Changing an antibody Fv against a Pasteurellaceae HMA domain-containing protein

The target was an HMA domain-containing protein from Pasteurellaceae: MKKLLTALLLSLFTVFSVQAKDTPIKAEKQIVLKVNEMTCQLCAYLVNKELRNIDGVISTKASIKDRTVTVLENSKVTDEQLINAIHKLNYTAEVVK

The starting Fv, numbered sequentially along each chain, was: VH: EVQLVQSGAEVKKPGESLKISCKGSGYTFTLFGIGWVRQMPGKGLEWMGIIHPGRDFIRYSPSFQGQVTISADKSITTAYLQWSSLKASDTAMYYCARVIVRRGSPFDYWGQGTLVTVSS VL: DIVMTQTPLSSPVTLGQPASISCRSSQSLDITNGPAILSWLQQRPGQPPRLLIYKASNRFSGVPDRFSGSGAGTDFTLKISRVEAEDVGVYYCMQFLLLPPTFGGGTKVEIK

In silico complex, binder last:
Amino acid sequence: MKKLLTALLLSLFTVFSVQAKDTPIKAEKQIVLKVNEMTCQLCAYLVNKELRNIDGVISTKASIKDRTVTVLENSKVTDEQLINAIHKLNYTAEVVK
Amino acid sequence: EVQLVQSGAEVKKPGESLKISCKGSGYTFTLFGIGWVRQMPGKGLEWMGIIHPGRDFIRYSPSFQGQVTISADKSITTAYLQWSSLKASDTAMYYCARVIVRRGSPFDYWGQGTLVTVSS
Amino acid sequence: DIVMTQTPLSSPVTLGQPASISCRSSQSLDITNGPAILSWLQQRPGQPPRLLIYKASNRFSGVPDRFSGSGAGTDFTLKISRVEAEDVGVYYCMQFLLLPPTFGGGTKVEIK
């Protein structure tokens, strides 16, 4: 009758449930880029495609008339990531709003 | 110097398959589109479709959707236009042309053309 | 689709005289604070087309300055200030602002 109380203390060190949920805090923001080379529907398709490949970009909407693209993104996307994506097309980009 | 060199003239019968080529040189092939244009004897220019080899983009004219296949092989800088079953009405001159996507997408350089004759 | 309408269908001209070709689009080819997105092609007899003018008025590399383009909105003009024998051929306007790209019906320039 001397060893039933020691078995309960050893079980406290071995069970960490991997059920910690990473609940990301989502913040959505909208950025408008001016892309002067976006002078055609094909040009707009390529711009949208490059931007949508960025992790954290939610949606894009291009205006050929104004040569702008409106980007809806989460908080992890930087302006530099957006600009660099446009630079891959040999286009230029500047933040308007 | 930018060049688009197309495969030679073809004489075919209705129902036969055909694949014609357009080899680009003197530029970075994956940075530009290649468009295909049909010109029927004595007629104007008709856009058939476009491929952008570097961007996995293909679009067909509604008039040619399902009638032809456009493809490219980046490793040999070559675009293709293909029929699975030719018709006599496919008799025409076929041009490839490079597309400058950043300047309102004009066709700036053209291949010499491939004459396709389909007769029974 | 944007319909491109050219006039005249045929333009016989005396050597050394000017020629003028009109193109009308079914909708505006303008962009805000920018040029109209309109191109002109030349096809000499037995040859492929070649680019002459893009963005309504910009001459492509190697195009002689006797060729000039103008216009905005839906109305465009190609002018040859003094027609030379090598200018014989068919001239097309073209838009690639929207898909599908579309061509005018062509204007034949010939020496009379």

All structures and effects on binding were predicted by computer, and none was measured.

The first mutant, VH Gly104His, altered a CDR-H3 glycine whose backbone hydrogen-bonded to target Thr39. The change was predicted to destabilize the complex, and the starting design remained the incumbent. Histidine touched target Glu37 and bonded to Thr39, but VH Arg102 lost its packing against Glu37, suggesting that the added bulk disturbed the loop.

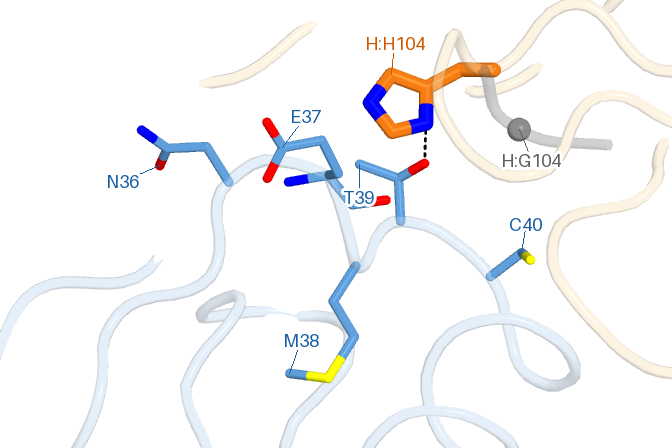
VH Gly104His is shown with the old side chain gray, the new one orange, and target residues, including Glu37 and Thr39, blue. Only one of the repeated predictions is pictured each time, with dashes for its possible hydrogen bonds; the text counts only contacts that most of the models share.

VL Ile31Glu replaced a CDR-L1 side chain that rested against target Arg67. A large destabilization was predicted, and the change was dropped. No reliable bound arrangement emerged, so the cause was uncertain, but the site may need nonpolar packing more than a charge complementary to the arginine.

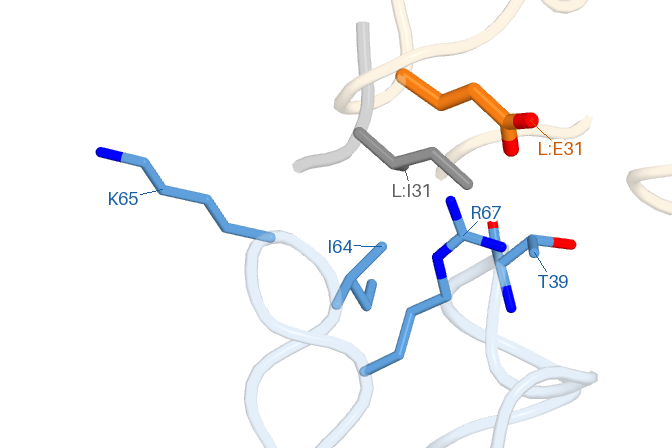
VL Ile31Glu is shown with target Thr39, Ile64, Lys65 and Arg67.

In CDR-H2, VH Arg55His replaced an arginine that touched target Leu46 and Leu89, hydrogen-bonded to Lys49 and Lys88, and formed a salt bridge with Glu50. This mutant was predicted to stabilize the complex and became the incumbent. Histidine kept the leucine contacts and the backbone bond to Lys49, and it both touched and hydrogen-bonded to Glu50. A compact ring perhaps suited this helical surface well enough to outweigh the lost salt bridge.

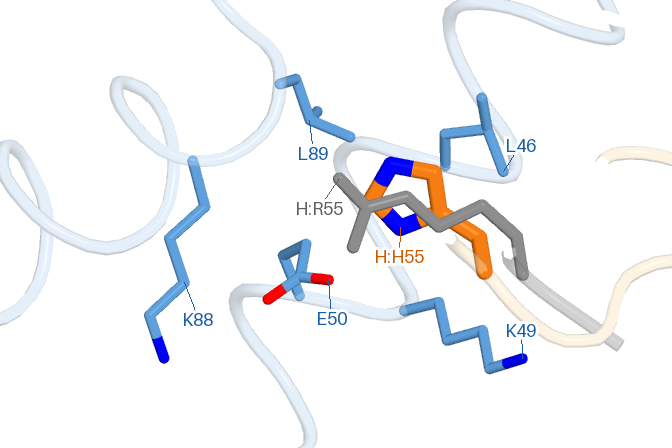
VH Arg55His is shown with target Leu46, Lys49, Glu50 and Leu89.

VL Ile31Leu exchanged the isoleucine beside target Arg67 for its isomer. The predicted effect was stabilizing, and the change was carried forward. Leucine reached target Thr39 and Ile64 as well as Arg67, and the VL Asp30 backbone gained a bond to target Lys65, although VH His55 lost its bond to Glu50. Branching farther from the backbone probably let the side chain fill the site better.

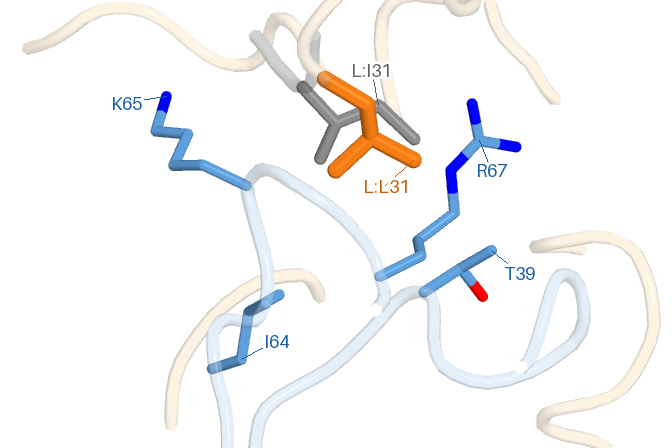
VL Ile31Leu is shown with target Thr39, Ile64 and Arg67.

VL Leu31Phe put an aromatic ring where leucine met target Thr39, Ile64 and Arg67. It was predicted to destabilize the complex greatly, so leucine stayed. The ring touched Thr39, Lys65 and Arg67 but missed Ile64, and the backbone bonds from VL Asp30 and VH His55 disappeared. Phenylalanine was probably too large or rigid for the site.

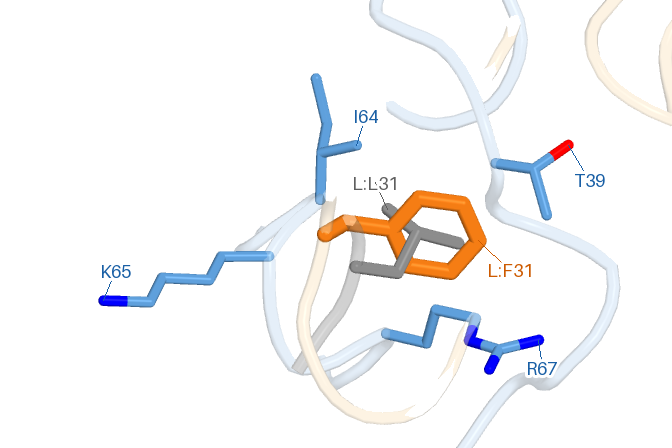
VL Leu31Phe is shown with target Thr39, Ile64, Lys65 and Arg67.

VL Leu29Asp changed a CDR-L1 residue with no persistent target contact. Destabilization was predicted, and the incumbent stood. Aspartate made no lasting contact either, yet VH His52 and VH Val101 parted from target Leu46 and Tyr91, respectively. The leucine may have supported its loop from within, though the contacts did not establish this.

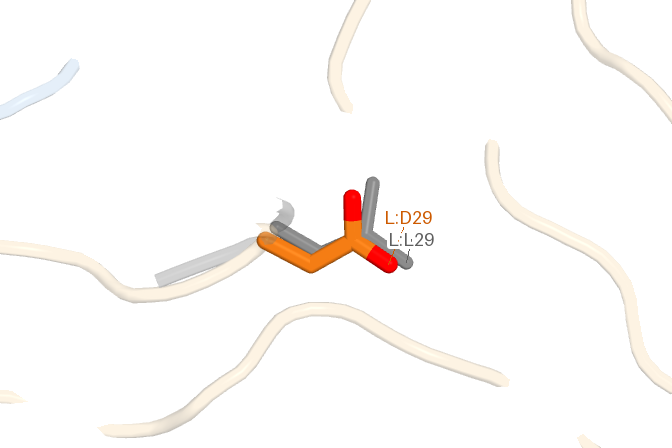
VL Leu29Asp is shown with no target residue near enough to draw.

The double mutant VL Leu31Thr/Leu97Ser altered both the leucine against target Thr39, Ile64 and Arg67 and a CDR-L3 leucine whose backbone bonded to that of target Gln41. The pair was predicted to be strongly destabilizing and was discarded. The Fv could not be placed reliably on the target. Small polar side chains may have removed too much nonpolar surface, but neither change could be blamed alone.

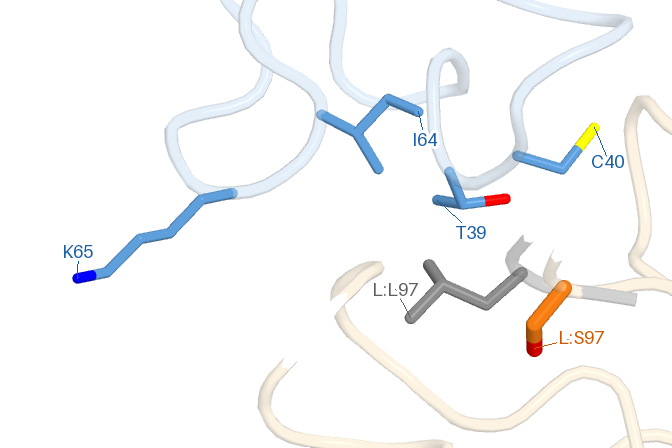
VL Leu97Ser is shown with target Thr39, Cys40, Ile64 and Lys65.

VH Phe57Leu/Val101Leu replaced a CDR-H2 ring lying on target Leu42 and Tyr45, and a CDR-H3 valine that touched target Cys40, Leu42, Cys43 and Tyr91 and bonded through its backbone to Thr39. Together they were predicted to stabilize the complex, giving a new incumbent. VH Leu57 kept the ring's partners, while VH Leu101 touched Leu42 and made a backbone bond to Tyr91. VH Ile50 also met target Leu42, and VH Ser105 met Cys40. Repacking around this hydrophobic patch was a plausible cause, with each change's share unknown.

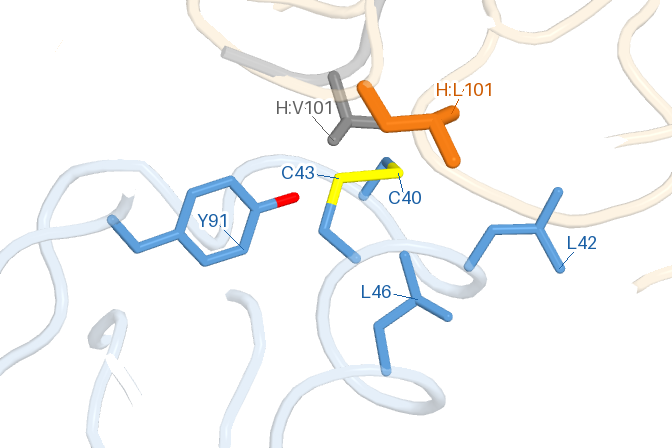
VH Val101Leu is shown with target Cys40, Leu42, Cys43 and Tyr91.

In VH Arg102Pro/VL Leu31Val, the outgoing arginine touched target Glu37, and the leucine touched target Thr39, Ile64, Lys65 and Arg67. The combination destabilized the modelled complex and was not kept. Proline contacted Glu37 and Tyr91, but valine reached only Arg67, and VH Leu101 lost its backbone bond. Either the shorter VL side chain or a stiffened CDR-H3 could have been responsible.

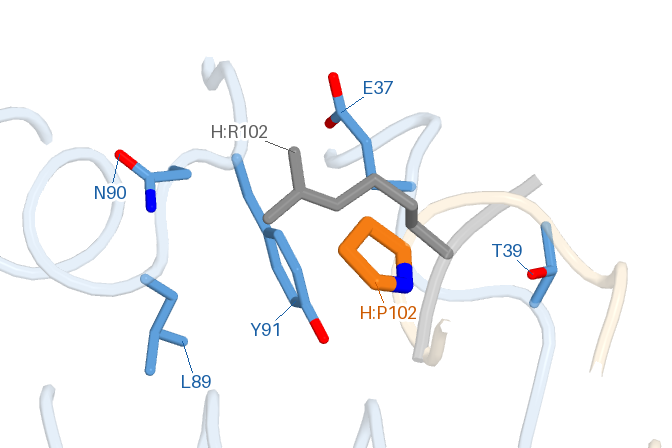
VH Arg102Pro is shown with target Glu37, Asn90 and Tyr91.

VH His52Leu altered a CDR-H2 residue that had no consistent target contact in the incumbent. Predicted stability was essentially unchanged, and histidine was retained. Leucine reached target Leu46, but that contact apparently brought little net benefit.

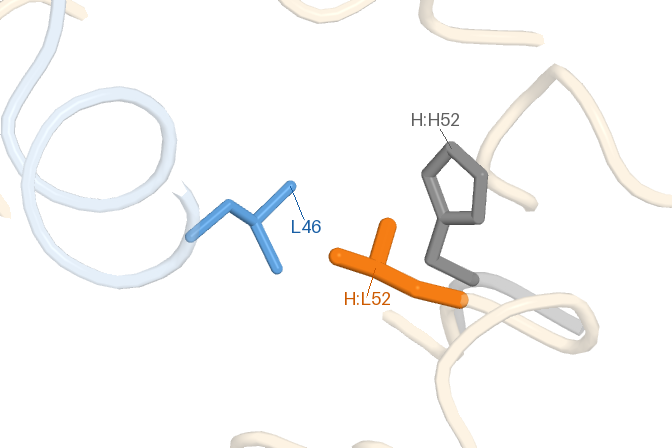
VH His52Leu is shown with target Leu46.

VL Ile37Met lengthened a CDR-L1 side chain that only grazed target Thr39. The complex was predicted to be about as stable as before, leaving the incumbent in place. Methionine settled against Thr39, while VH Gly104 lost its bond to that residue and VH Ser105 left target Cys40. The gains and losses may have cancelled.

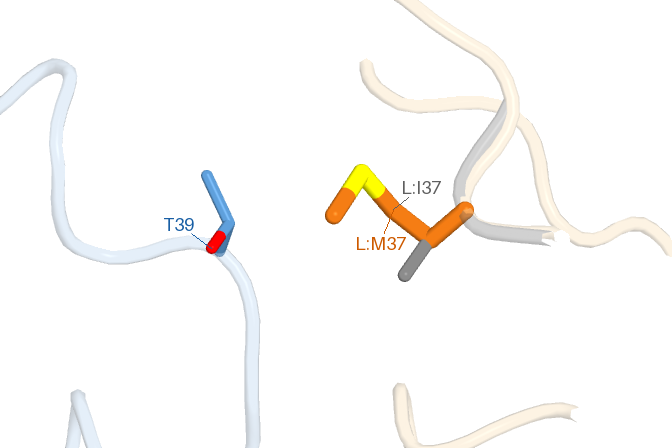
VL Ile37Met is shown with target Thr39.

VH Arg102Thr shortened the CDR-H3 side chain lying against target Glu37. The prediction was neutral, so arginine stayed. Threonine still touched Glu37 and also bonded to its backbone, suggesting that neither length nor positive charge was essential here.

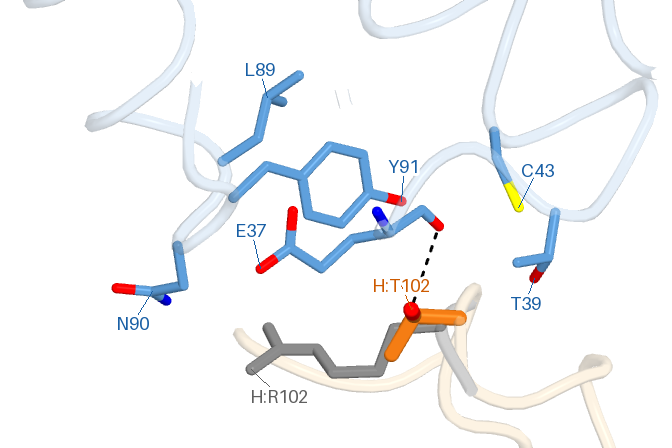
VH Arg102Thr is shown with target Glu37, Thr39 and Tyr91.

VH Val99Ala/VL Leu31Ile trimmed a CDR-H3 valine lacking regular target contact and replaced the leucine against target Thr39, Ile64, Lys65 and Arg67. This mutant was predicted to destabilize the complex and was set aside. Isoleucine kept only Lys65 and Arg67, and VL Phe96 and VL Leu99 lost touch with target Leu42. That agreed with the earlier preference for leucine, although the alanine may also have contributed.

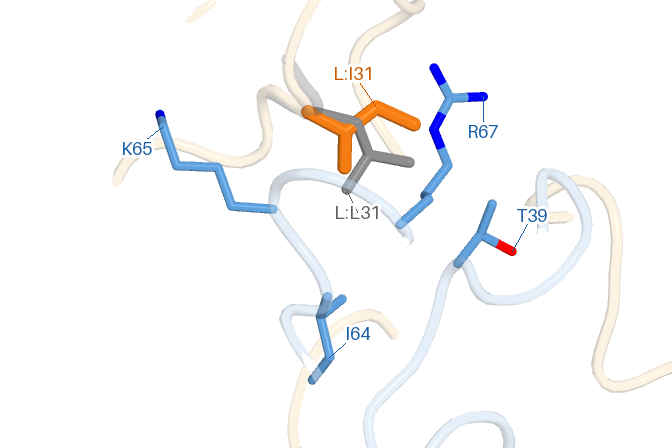
VL Leu31Ile is shown with target Thr39, Ile64, Lys65 and Arg67.

VL Pro35Leu replaced a CDR-L1 proline that brushed target Arg67. It was predicted neither to stabilize nor to destabilize the complex appreciably, and it was not adopted. Leucine lay against Arg67, but the loss of bonds from VL Thr32 to target Asp66 and from VL Asn33 to Arg67 possibly offset the gain.

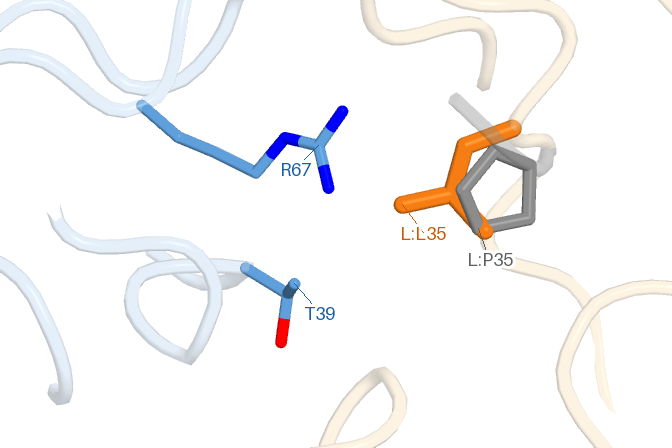
VL Pro35Leu is shown with target Thr39 and Arg67.

VL Leu97Met changed the CDR-L3 residue paired through its backbone with target Gln41. Predicted stability hardly moved, and the incumbent was kept. Methionine preserved the bond, as might be expected of a main-chain interaction and a similarly nonpolar replacement.

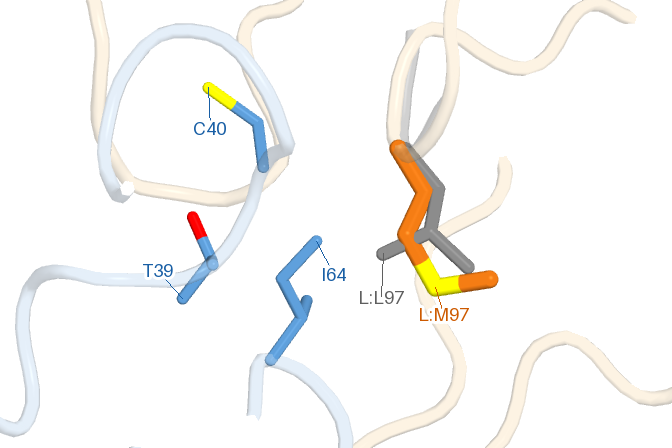
VL Leu97Met is shown with target Thr39, Cys40 and Ile64.

The best design combined VH Arg55His/Phe57Leu/Val101Leu with VL Ile31Leu. Its interface was modelled with confidence, and its complex was predicted to be far more stable than the starting one. Its sequence was: VH: EVQLVQSGAEVKKPGESLKISCKGSGYTFTLFGIGWVRQMPGKGLEWMGIIHPGHDLIRYSPSFQGQVTISADKSITTAYLQWSSLKASDTAMYYCARVILRRGSPFDYWGQGTLVTVSS VL: DIVMTQTPLSSPVTLGQPASISCRSSQSLDLTNGPAILSWLQQRPGQPPRLLIYKASNRFSGVPDRFSGSGAGTDFTLKISRVEAEDVGVYYCMQFLLLPPTFGGGTKVEIK

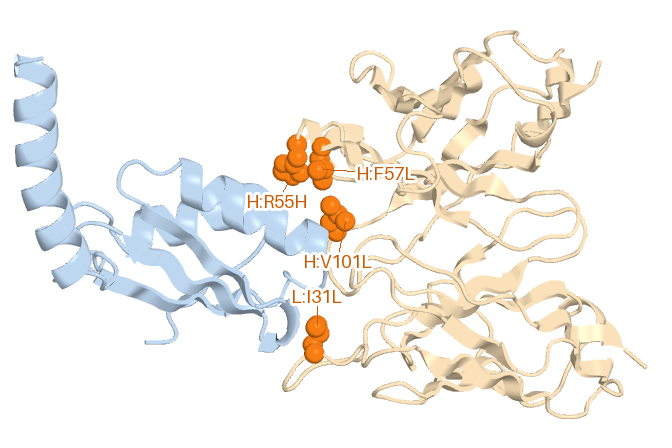
The whole final complex is shown with the target pale blue, the binder pale orange, and side chains that differ from the start as orange spheres.

For this target, the predictions favored leucine at VL position 31, fitted against target Thr39, Ile64, Lys65 and Arg67, and a compact histidine at VH position 55, beside target Leu46 and Lys49. They also favored nonpolar side chains around target Leu42, supplied by VH Leu57 and Leu101, tested only as a pair, along with VH Ile50, VL Phe96 and VL Leu99. Backbone hydrogen bonds completed the interface, joining VH Gly104 to target Thr39, VL Thr32 and Asn33 to the target's Lys65 to Arg67 segment, and VL Leu97 and Leu99 to target Gln41.

The predictions disfavored an acidic, aromatic or beta-branched residue at VL position 31, a bulky histidine at VH position 104, and aspartate at VL position 29. Extra nonpolar contact at VH position 52 or VL positions 35 and 37 brought no predicted gain, so a close fit that preserved the surrounding interactions appeared to matter more than added contact alone.